# Substitutions in a minibinder against cellulose synthase

The starting design was a 94-residue helical minibinder that lay against a Burkholderiales cellulose synthase sequence, possibly a single domain, mainly through helices 3 and 4. All structures were modelled, and each effect reflects a computed assessment of the interface, not a measurement.

Target: MNIIGHIQAFGEKLAVVEQHARGFTRYDCVSENGEPWGTLSKILPGVKLAPGEVLIKTYSENEPFRQPLLDSGLFEDTGRRVPSGFIDLEVWRRRQ

Starting design: MRALREFARSVRAQFRLLGVDSEESREILRELENADDAEVARLHVASGGRVTDMVDRRARELRARGDEAALARLKRIAEQVYAVNGQYARRAAQ

This is the structural model for those sequences.
């Protein structure tokens, strides 16, 4: 578990957490005391992604995370979109 | 404000790499068929913030099967889920 930065959302300062497991990278938001607040990413194993790319949920309950995450400078929106259910996931790239 | 913050807090992520429990998912999708908006939000909370993912996974399954009638029925449910959970989240964020 690696904290890569922070955002302000839901009236809270949330840590953005990167986790690597079983060849996948995921991102979550957690409170300052480590309680989970939201899963930012989606793993779809059949979708090819370039190094550093991730599928981000930006709809429904995740909508409030989108702009703070982009404003944080932690990610760059590549402009690619990938179907999830009836709404697309956005392909972002982790900025190093 | 307090109810909205409880909703935001209650959609906290579960640390899961893949999928959701298929039996839990099936039961919740059944309950969603006749759910009003308040029940949609309650089910999302009760599932640990996973209803939207359950709906999306089911859509992918039905699409792979070519079951267009079931996919169309699921779309109505999906639109309600996306709207309700989005509204609650937006209000909680303000």
């Amino acid at each position: 578990m690696n904290i890569i930065g922070h955002i302000q959302a839901f009236g809270e300062k949330l840590a953005v957490v990167e986790q690597h497991a079983r060849g996948f990278t995921r991102y979550d938001c957690v409170s300052e005391n480590g309680e989970p607040w939201g899963t930012l990413s989606k793993i779809l194993p059949g979708v090819k992604l370039a190094p550093g790319e991730v599928l981000i949920k930006t709809y429904s309950e995740n909508e409030p995370f989108r702009q703070p995450l982009l404003d944080s400078g932690l990610f760059e929106d590549t402009g690619r979109r990938v179907p999830s259910g009836f709404i697309d996931l956005e392909v972002w790239r982790r900025r190093q | 404000m307090r109810a909205l913050r409880e909703f935001a807090r209650s959609v906290r992520a579960q640390f899961r790499l893949l999928g959701v429990d298929s039996e839990e998912s099936r039961e919740i999708l059944r309950e969603l068929e006749n759910a009003d908006d308040a029940e949609v939000a309650r089910l999302h909370v009760a599932s640990g913030g996973r209803v939207t993912d359950m709906v999306d996974r089911r859509a992918r399954e039905l699409r792979a099967r070519g079951d267009e009638a079931a996919l169309a029925r699921l779309k109505r449910i999906a639109e309600q889920v996306y709207a309700v959970n989005g509204q609650y989240a937006r209000r909680a964020a303000q």

Helix 1 touched the target's F10, P36 and W37. On helix 3, D53 paired with the target's K42 and K57, while D56 hydrogen-bonded to its Y59 and S84. On helix 4, L71, L74, K75 and A78 surrounded the target's F86, and Y82 lay against its Y59, S60, F86 and I87. Each variant was compared with its parent, the best design up to that point.

## R16→Q and L18→V

With R16→Q and L18→V in helix 1, predicted binding was essentially unchanged. Q16 made a backbone hydrogen bond with the target's R26, while the shorter V18 lost leucine's contact with the target's P45. These contacts may have been peripheral, and neither substitution was kept.

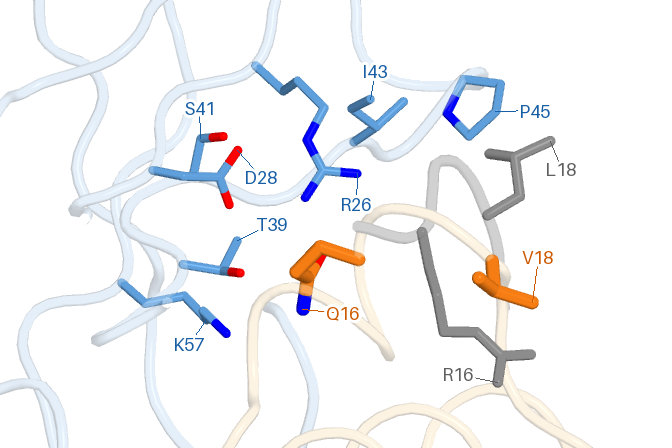
R16→Q and L18→V near the target's R26 and P45, with old side chains gray, new ones orange and target residues blue. Dashes in these pictures mark polar contacts in a single prediction; only those that persist from model to model count as bonds in the text.

## F15→Y, Y82→E and N85→T

Combining F15→Y, Y82→E and N85→T gave a far poorer predicted binder. Y15 lost contact with the target's P36, and T85 gained a hydrogen bond to its S60. E82 gave up the ring's packing on the target's Y59, F86 and I87 and brought negative charge near its E63, probably the largest cost.

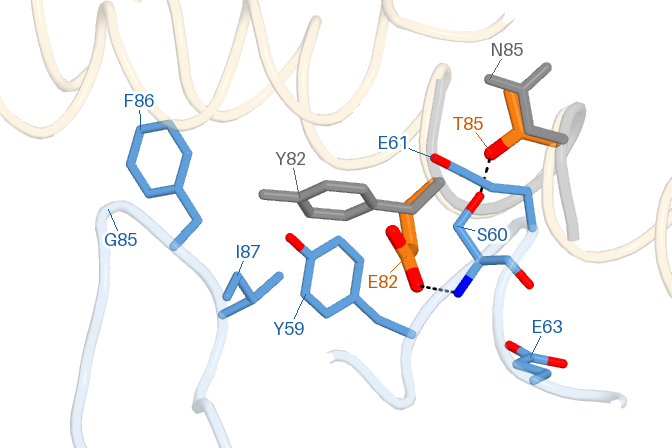
Y82→E and N85→T beside the target's Y59, S60, E63 and I87.

## A8→G and R60→F

The variant with A8→G and R60→F was a poorer predicted binder. G8 no longer packed on the target's F10 and W37. F60 removed a like charge near the target's K42, but also lost arginine's contacts with its L44 and S84. Either loss could have mattered, and the parent stayed.

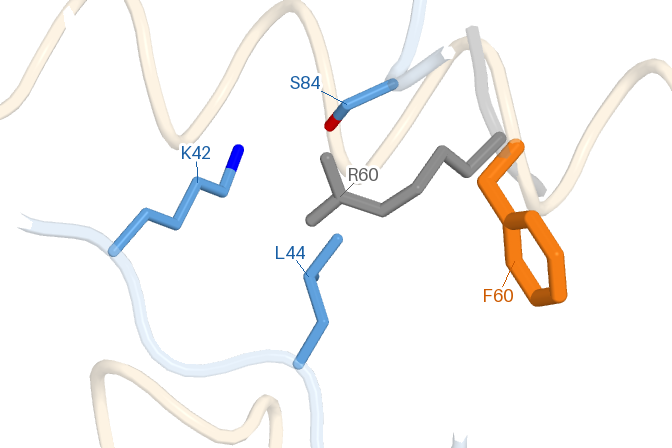
R60→F near the target's K42, L44 and S84.

## A8→K, Y82→R and A89→R

A8→K, Y82→R and A89→R together made a much poorer predicted binder, with a shifted pose. K8 had no stable contact, and R82 only grazed the target's S60. R89 added a salt bridge to the target's E63, which apparently could not offset the packing lost at binder positions 8 and 82.

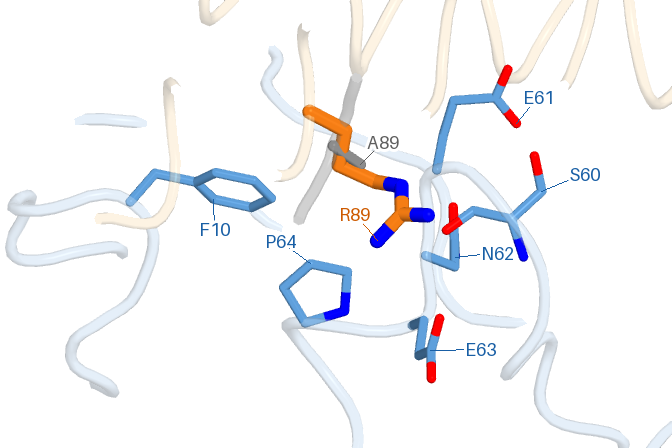
A89→R among the target's F10, S60, E61, E63 and P64.

## D56→I and Q87→E

D56→I with Q87→E produced a better predicted binder, which became the parent. I56 replaced hydrogen bonds to the target's Y59 and S84 with nonpolar packing on Y59, while binder position 87 made no lasting contact before or after. The pose shifted: helix 1 lost contacts, and A41 and R42 of helix 3 reached the target's W37 and E35, respectively. That reseating may explain the gain, but neither substitution was tested alone.

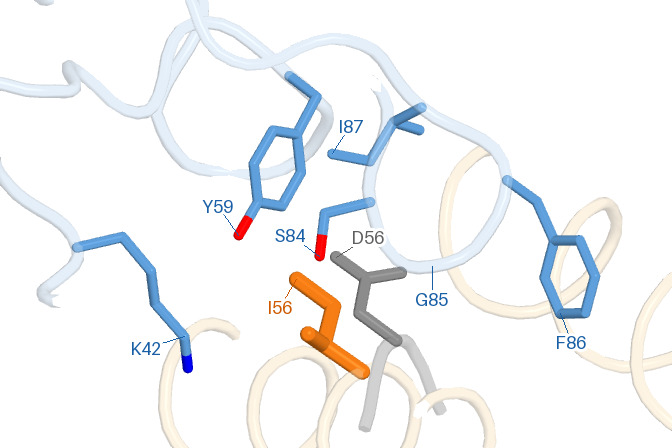
D56→I beside the target's K42, Y59 and S84.

## E39→A, I56→F and R90→Y

A far poorer predicted binder came from E39→A, I56→F and R90→Y, and it could not be placed reliably. In the parent, the loop residue E39 sat near the target's like-charged E35, I56 rested on its Y59, and R90 brushed its P64. One of the new rings may have been too bulky.

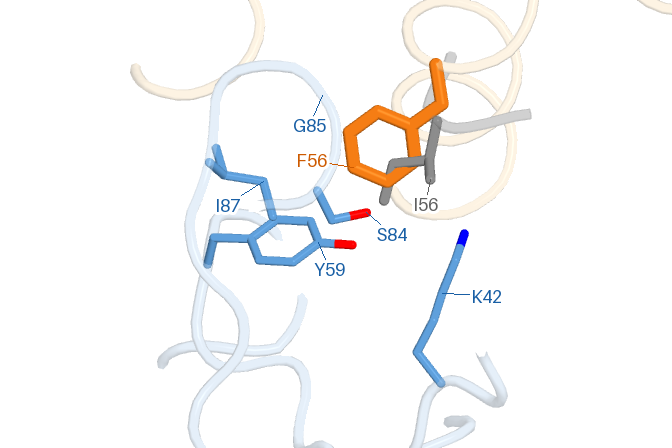
I56→F near the target's K42, Y59 and I87.

## R42→Y and D53→S

R42→Y and D53→S, both in helix 3, yielded a poorer predicted binder. Y42 still packed on the target's E35 and W37 but lost the hydrogen bond to its P36 backbone. S53 gave up both salt bridges to the target's K42 and K57. Removing charges that complemented the target plausibly explains the decline.

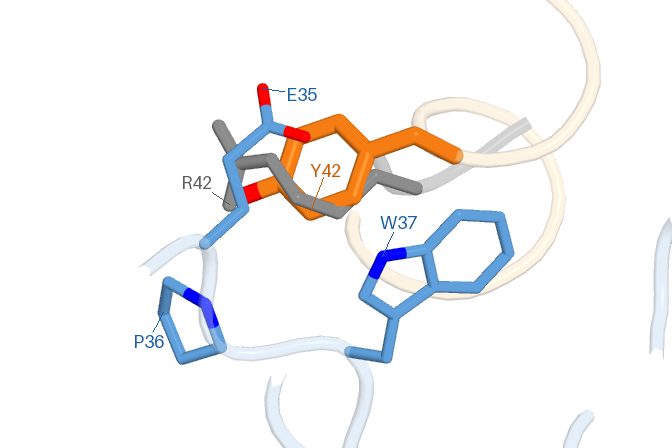
R42→Y against the target's E35, P36 and W37.

## E39→A, I56→A and Y82→L

The variant carrying E39→A, I56→A and Y82→L was about as good a predicted binder as the parent, which was retained. A39 removed a like charge near the target's E35, and A56 lost the packing on its Y59. L82 packed on the target's Y59 and S60 and kept the backbone hydrogen bond to S60. Binder position 82 thus seemed to need hydrophobic bulk more than tyrosine specifically.

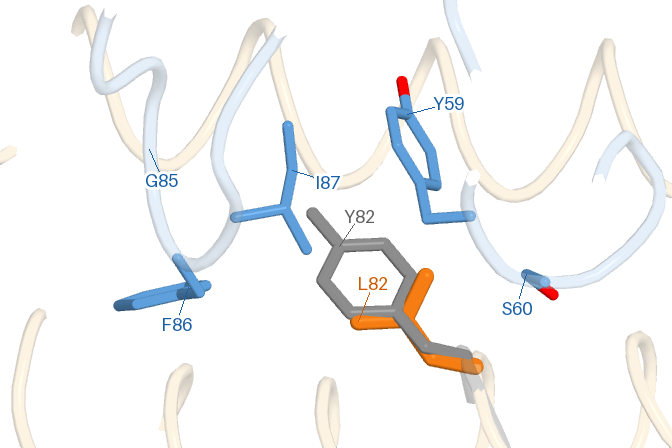
Y82→L beside the target's Y59, S60 and I87.

## G49→A, L74→A and Y82→E

With G49→A, L74→A and Y82→E, the design was a much poorer predicted binder and had no dependable pose. A49 added bulk near the target's K57 and E61, and A74 shortened a side chain that had packed on its F86. E82 again put charge on a packing surface, though its share of the loss was unresolved.

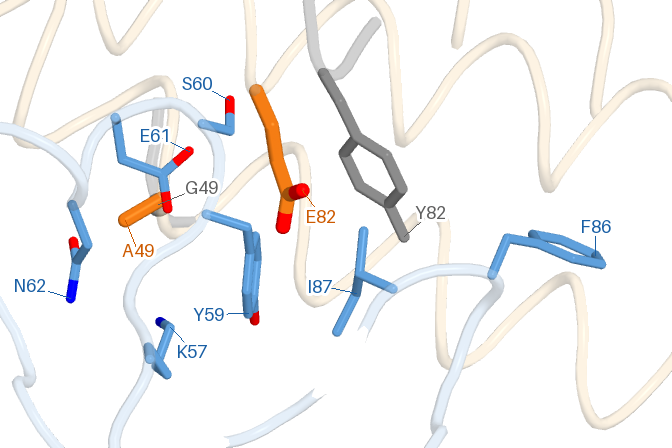
Y82→E and G49→A laid onto the parent's pose, near the target's K57, Y59, S60 and E61.

## G49→V, N85→V and G86→N

G49→V, N85→V and G86→N also gave a far poorer predicted binder, with its placement uncertain. In the parent, G49 and N85 lay at the edge of the target's E61, and G86 made a backbone hydrogen bond with its S60. Glycine allows a close approach, which the new side chains may have blocked.

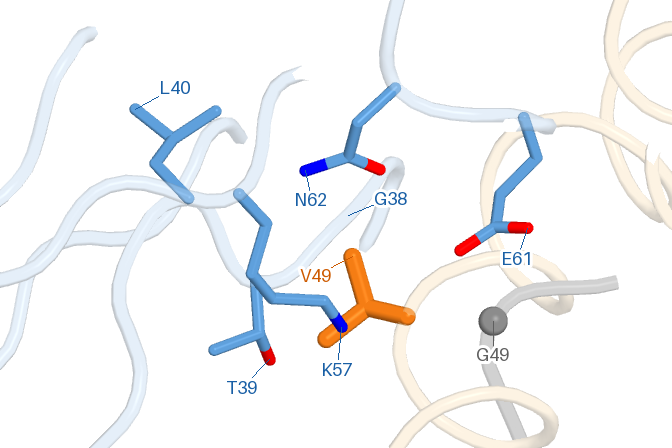
G49→V laid onto the parent's pose, near the target's K57, E61 and N62.

## A41→I, R90→I and A93→V

Introducing A41→I, R90→I and A93→V left a much poorer predicted binder without a convincing pose. A41 had packed on the target's W37, and A93 on its F10 and P64, while R90 had made little contact. The β-branched replacements suit helices less well and may have fitted badly, but the contacts did not identify a cause.

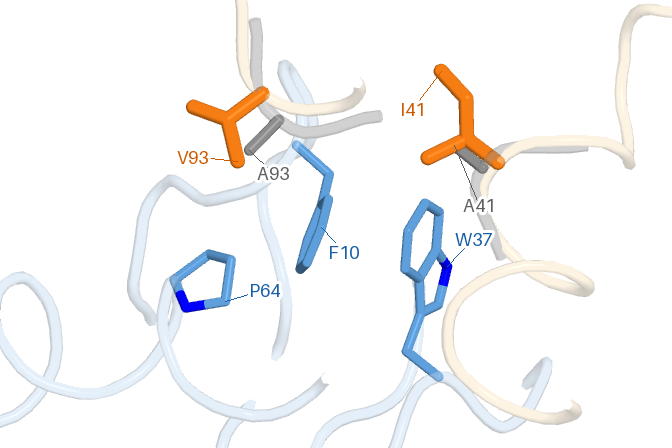
A93→V and A41→I near the target's F10, W37 and P64.

## I56→D, R60→D and Q80→P

Predicted binding hardly moved with I56→D, R60→D and Q80→P, so the parent stayed. D56 regained its hydrogen bond to the target's Y59. D60 traded packing on the target's L44 for a salt bridge to its K42, but the binder's D53 lost its own bridge to that lysine, perhaps cancelling the benefit. Position 80 in helix 4 remained out of contact.

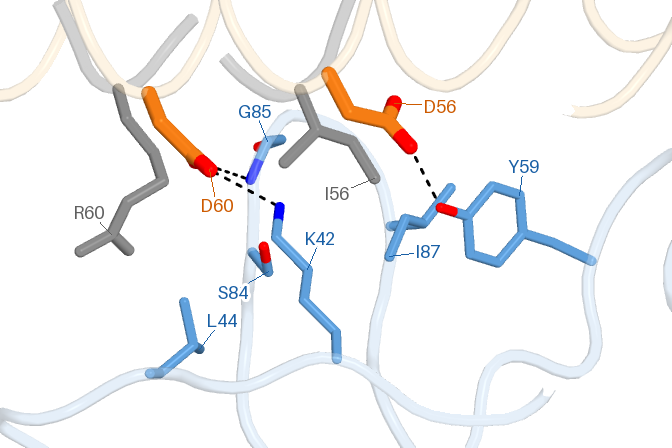
I56→D and R60→D near the target's K42, L44, Y59 and G85.

## A59→Q and A89→G

The pair A59→Q and A89→G made a far poorer predicted binder that found no reliable pose. A59 had packed on the target's F86, and A89 on its E61 and P64. Glutamine may have crowded the first site, while glycine removed the packing methyl at the second and may have loosened helix 4.

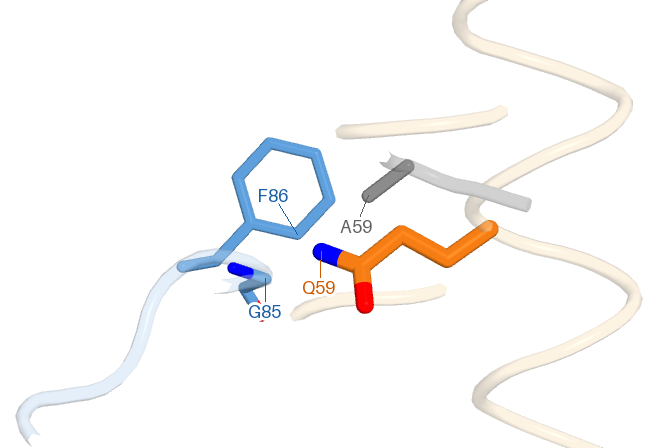
A59→Q laid onto the parent's pose, beside the target's G85 and F86.

## R63→H and G86→Q

R63→H with G86→Q was a much poorer predicted binder, again lacking a trustworthy pose. R63 had only skimmed the target's G85 and F86, whereas the binder's G86 had been hydrogen-bonded to its S60. A side chain at that close approach was the likelier problem.

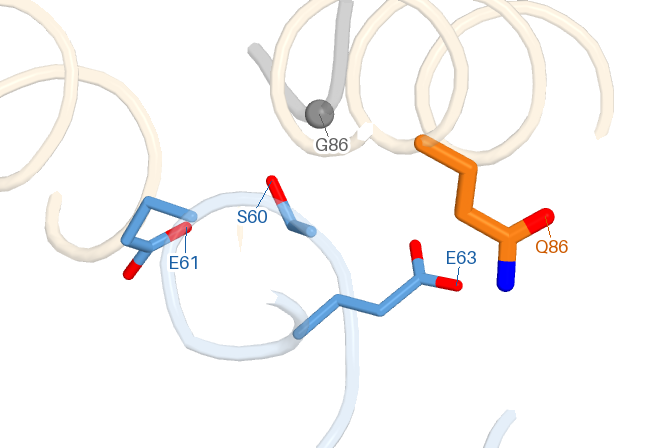
G86→Q near the target's S60, E61 and E63.

## I56→M, N85→L and G86→I

From I56→M, N85→L and G86→I came a far poorer predicted binder with no settled placement. M56 put a longer chain by the target's Y59, and L85 and I86 added nonpolar bulk by its S60. Polar and nonpolar replacements of the binder's G86 had now fared alike, suggesting a lack of space, although none was tested alone.

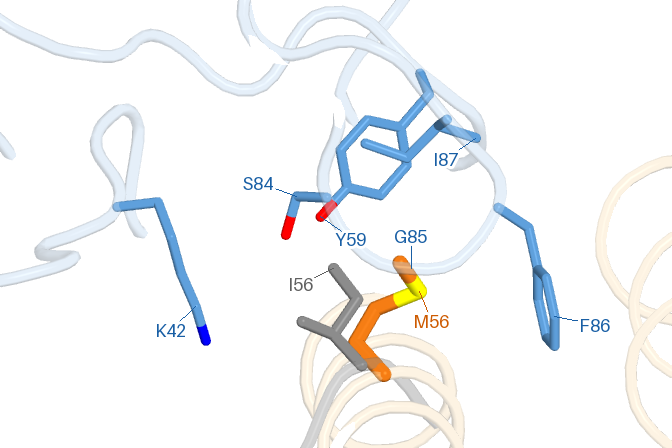
I56→M near the target's K42, Y59 and I87.

## H44→I, I56→D and L74→F

H44→I, I56→D and L74→F gave a better predicted binder, and all three were carried forward. I44, like the histidine, scarcely reached the target's E61. D56 formed a salt bridge with the target's K42 and a hydrogen bond to its Y59, while F74 put an aromatic ring against its F86. Since restoring D56 had brought no gain alongside R60→D and Q80→P, the improvement may have depended on its companions here.

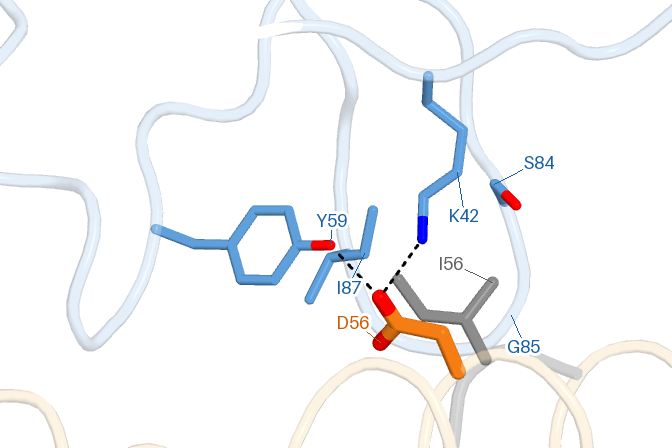
I56→D beside the target's K42 and Y59.

## A41→L and V45→I

A41→L and V45→I left the design a comparable predicted binder and were not adopted. L41 still packed on the target's W37, and I45 on its F10, W37 and F65. This aromatic patch accepted larger aliphatic side chains, but they reached no new partners.

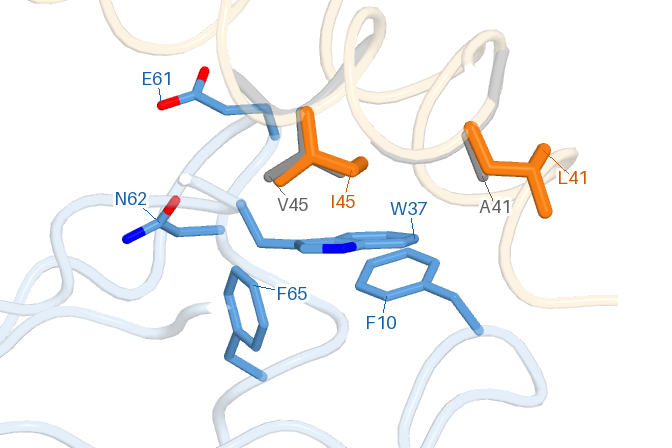
V45→I and A41→L against the target's F10, W37 and F65.

## D53→E and R90→K

With D53→E and R90→K, the variant was neither a better nor a poorer predicted binder, and the parent stood. E53 kept both salt bridges to the target's K42 and K57, suggesting that charge mattered more than length. K90 lost arginine's bridge to the target's E63 at no evident cost.

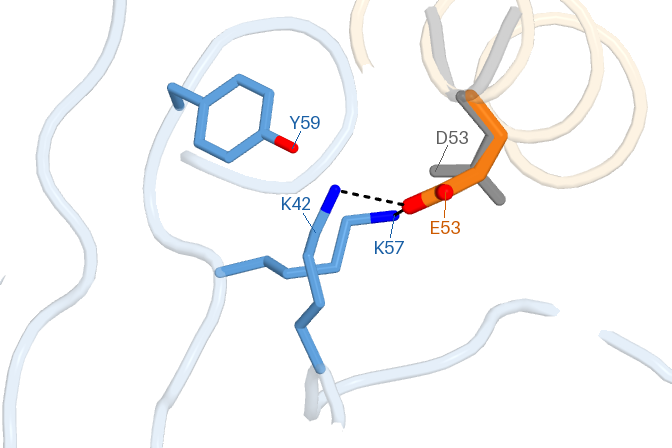
D53→E near the target's K42, K57 and Y59.

## The resulting design

The best design came from the H44→I, I56→D and L74→F variant. It was a far better predicted binder than the start, with a confidently modelled interface carried by helices 3 and 4. Because D56 had been restored, its net substitutions were only H44→I, L74→F and Q87→E.

Final design: MRALREFARSVRAQFRLLGVDSEESREILRELENADDAEVARLIVASGGRVTDMVDRRARELRARGDEAALARFKRIAEQVYAVNGEYARRAAQ

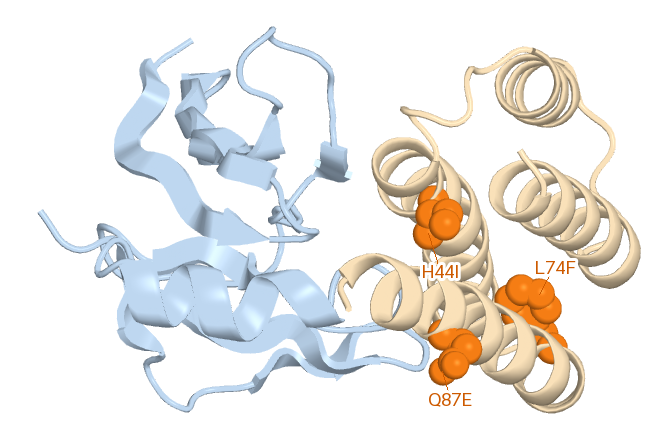
The final complex, with the target pale blue, the binder pale orange and side chains that differ from the start as orange spheres.

## What this target wants from a binder

The predictions favor nonpolar cover for the target's aromatic residues. Binder positions 41 and 45 suited aliphatic side chains against the target's W37 patch. The target's F86 was enclosed by the binder's A59, L71, K75, A78 and a leucine or phenylalanine at 74. Binder position 82 suited tyrosine or leucine against the target's Y59 and S60.

They also favor complementary charge: an acid at binder position 53 for the target's K42 and K57, and arginine at 42 for its E35 and P36 backbone. Binder position 56 accepted aspartate, isoleucine or alanine, depending on context.

Small residues appear preferable at close approaches, namely the binder's G49, A59, A89, A93 and especially G86. Since substitutions always came in groups, these assignments remain inferences, but the predictions argue most consistently against a charge at binder position 82 or a side chain at 86.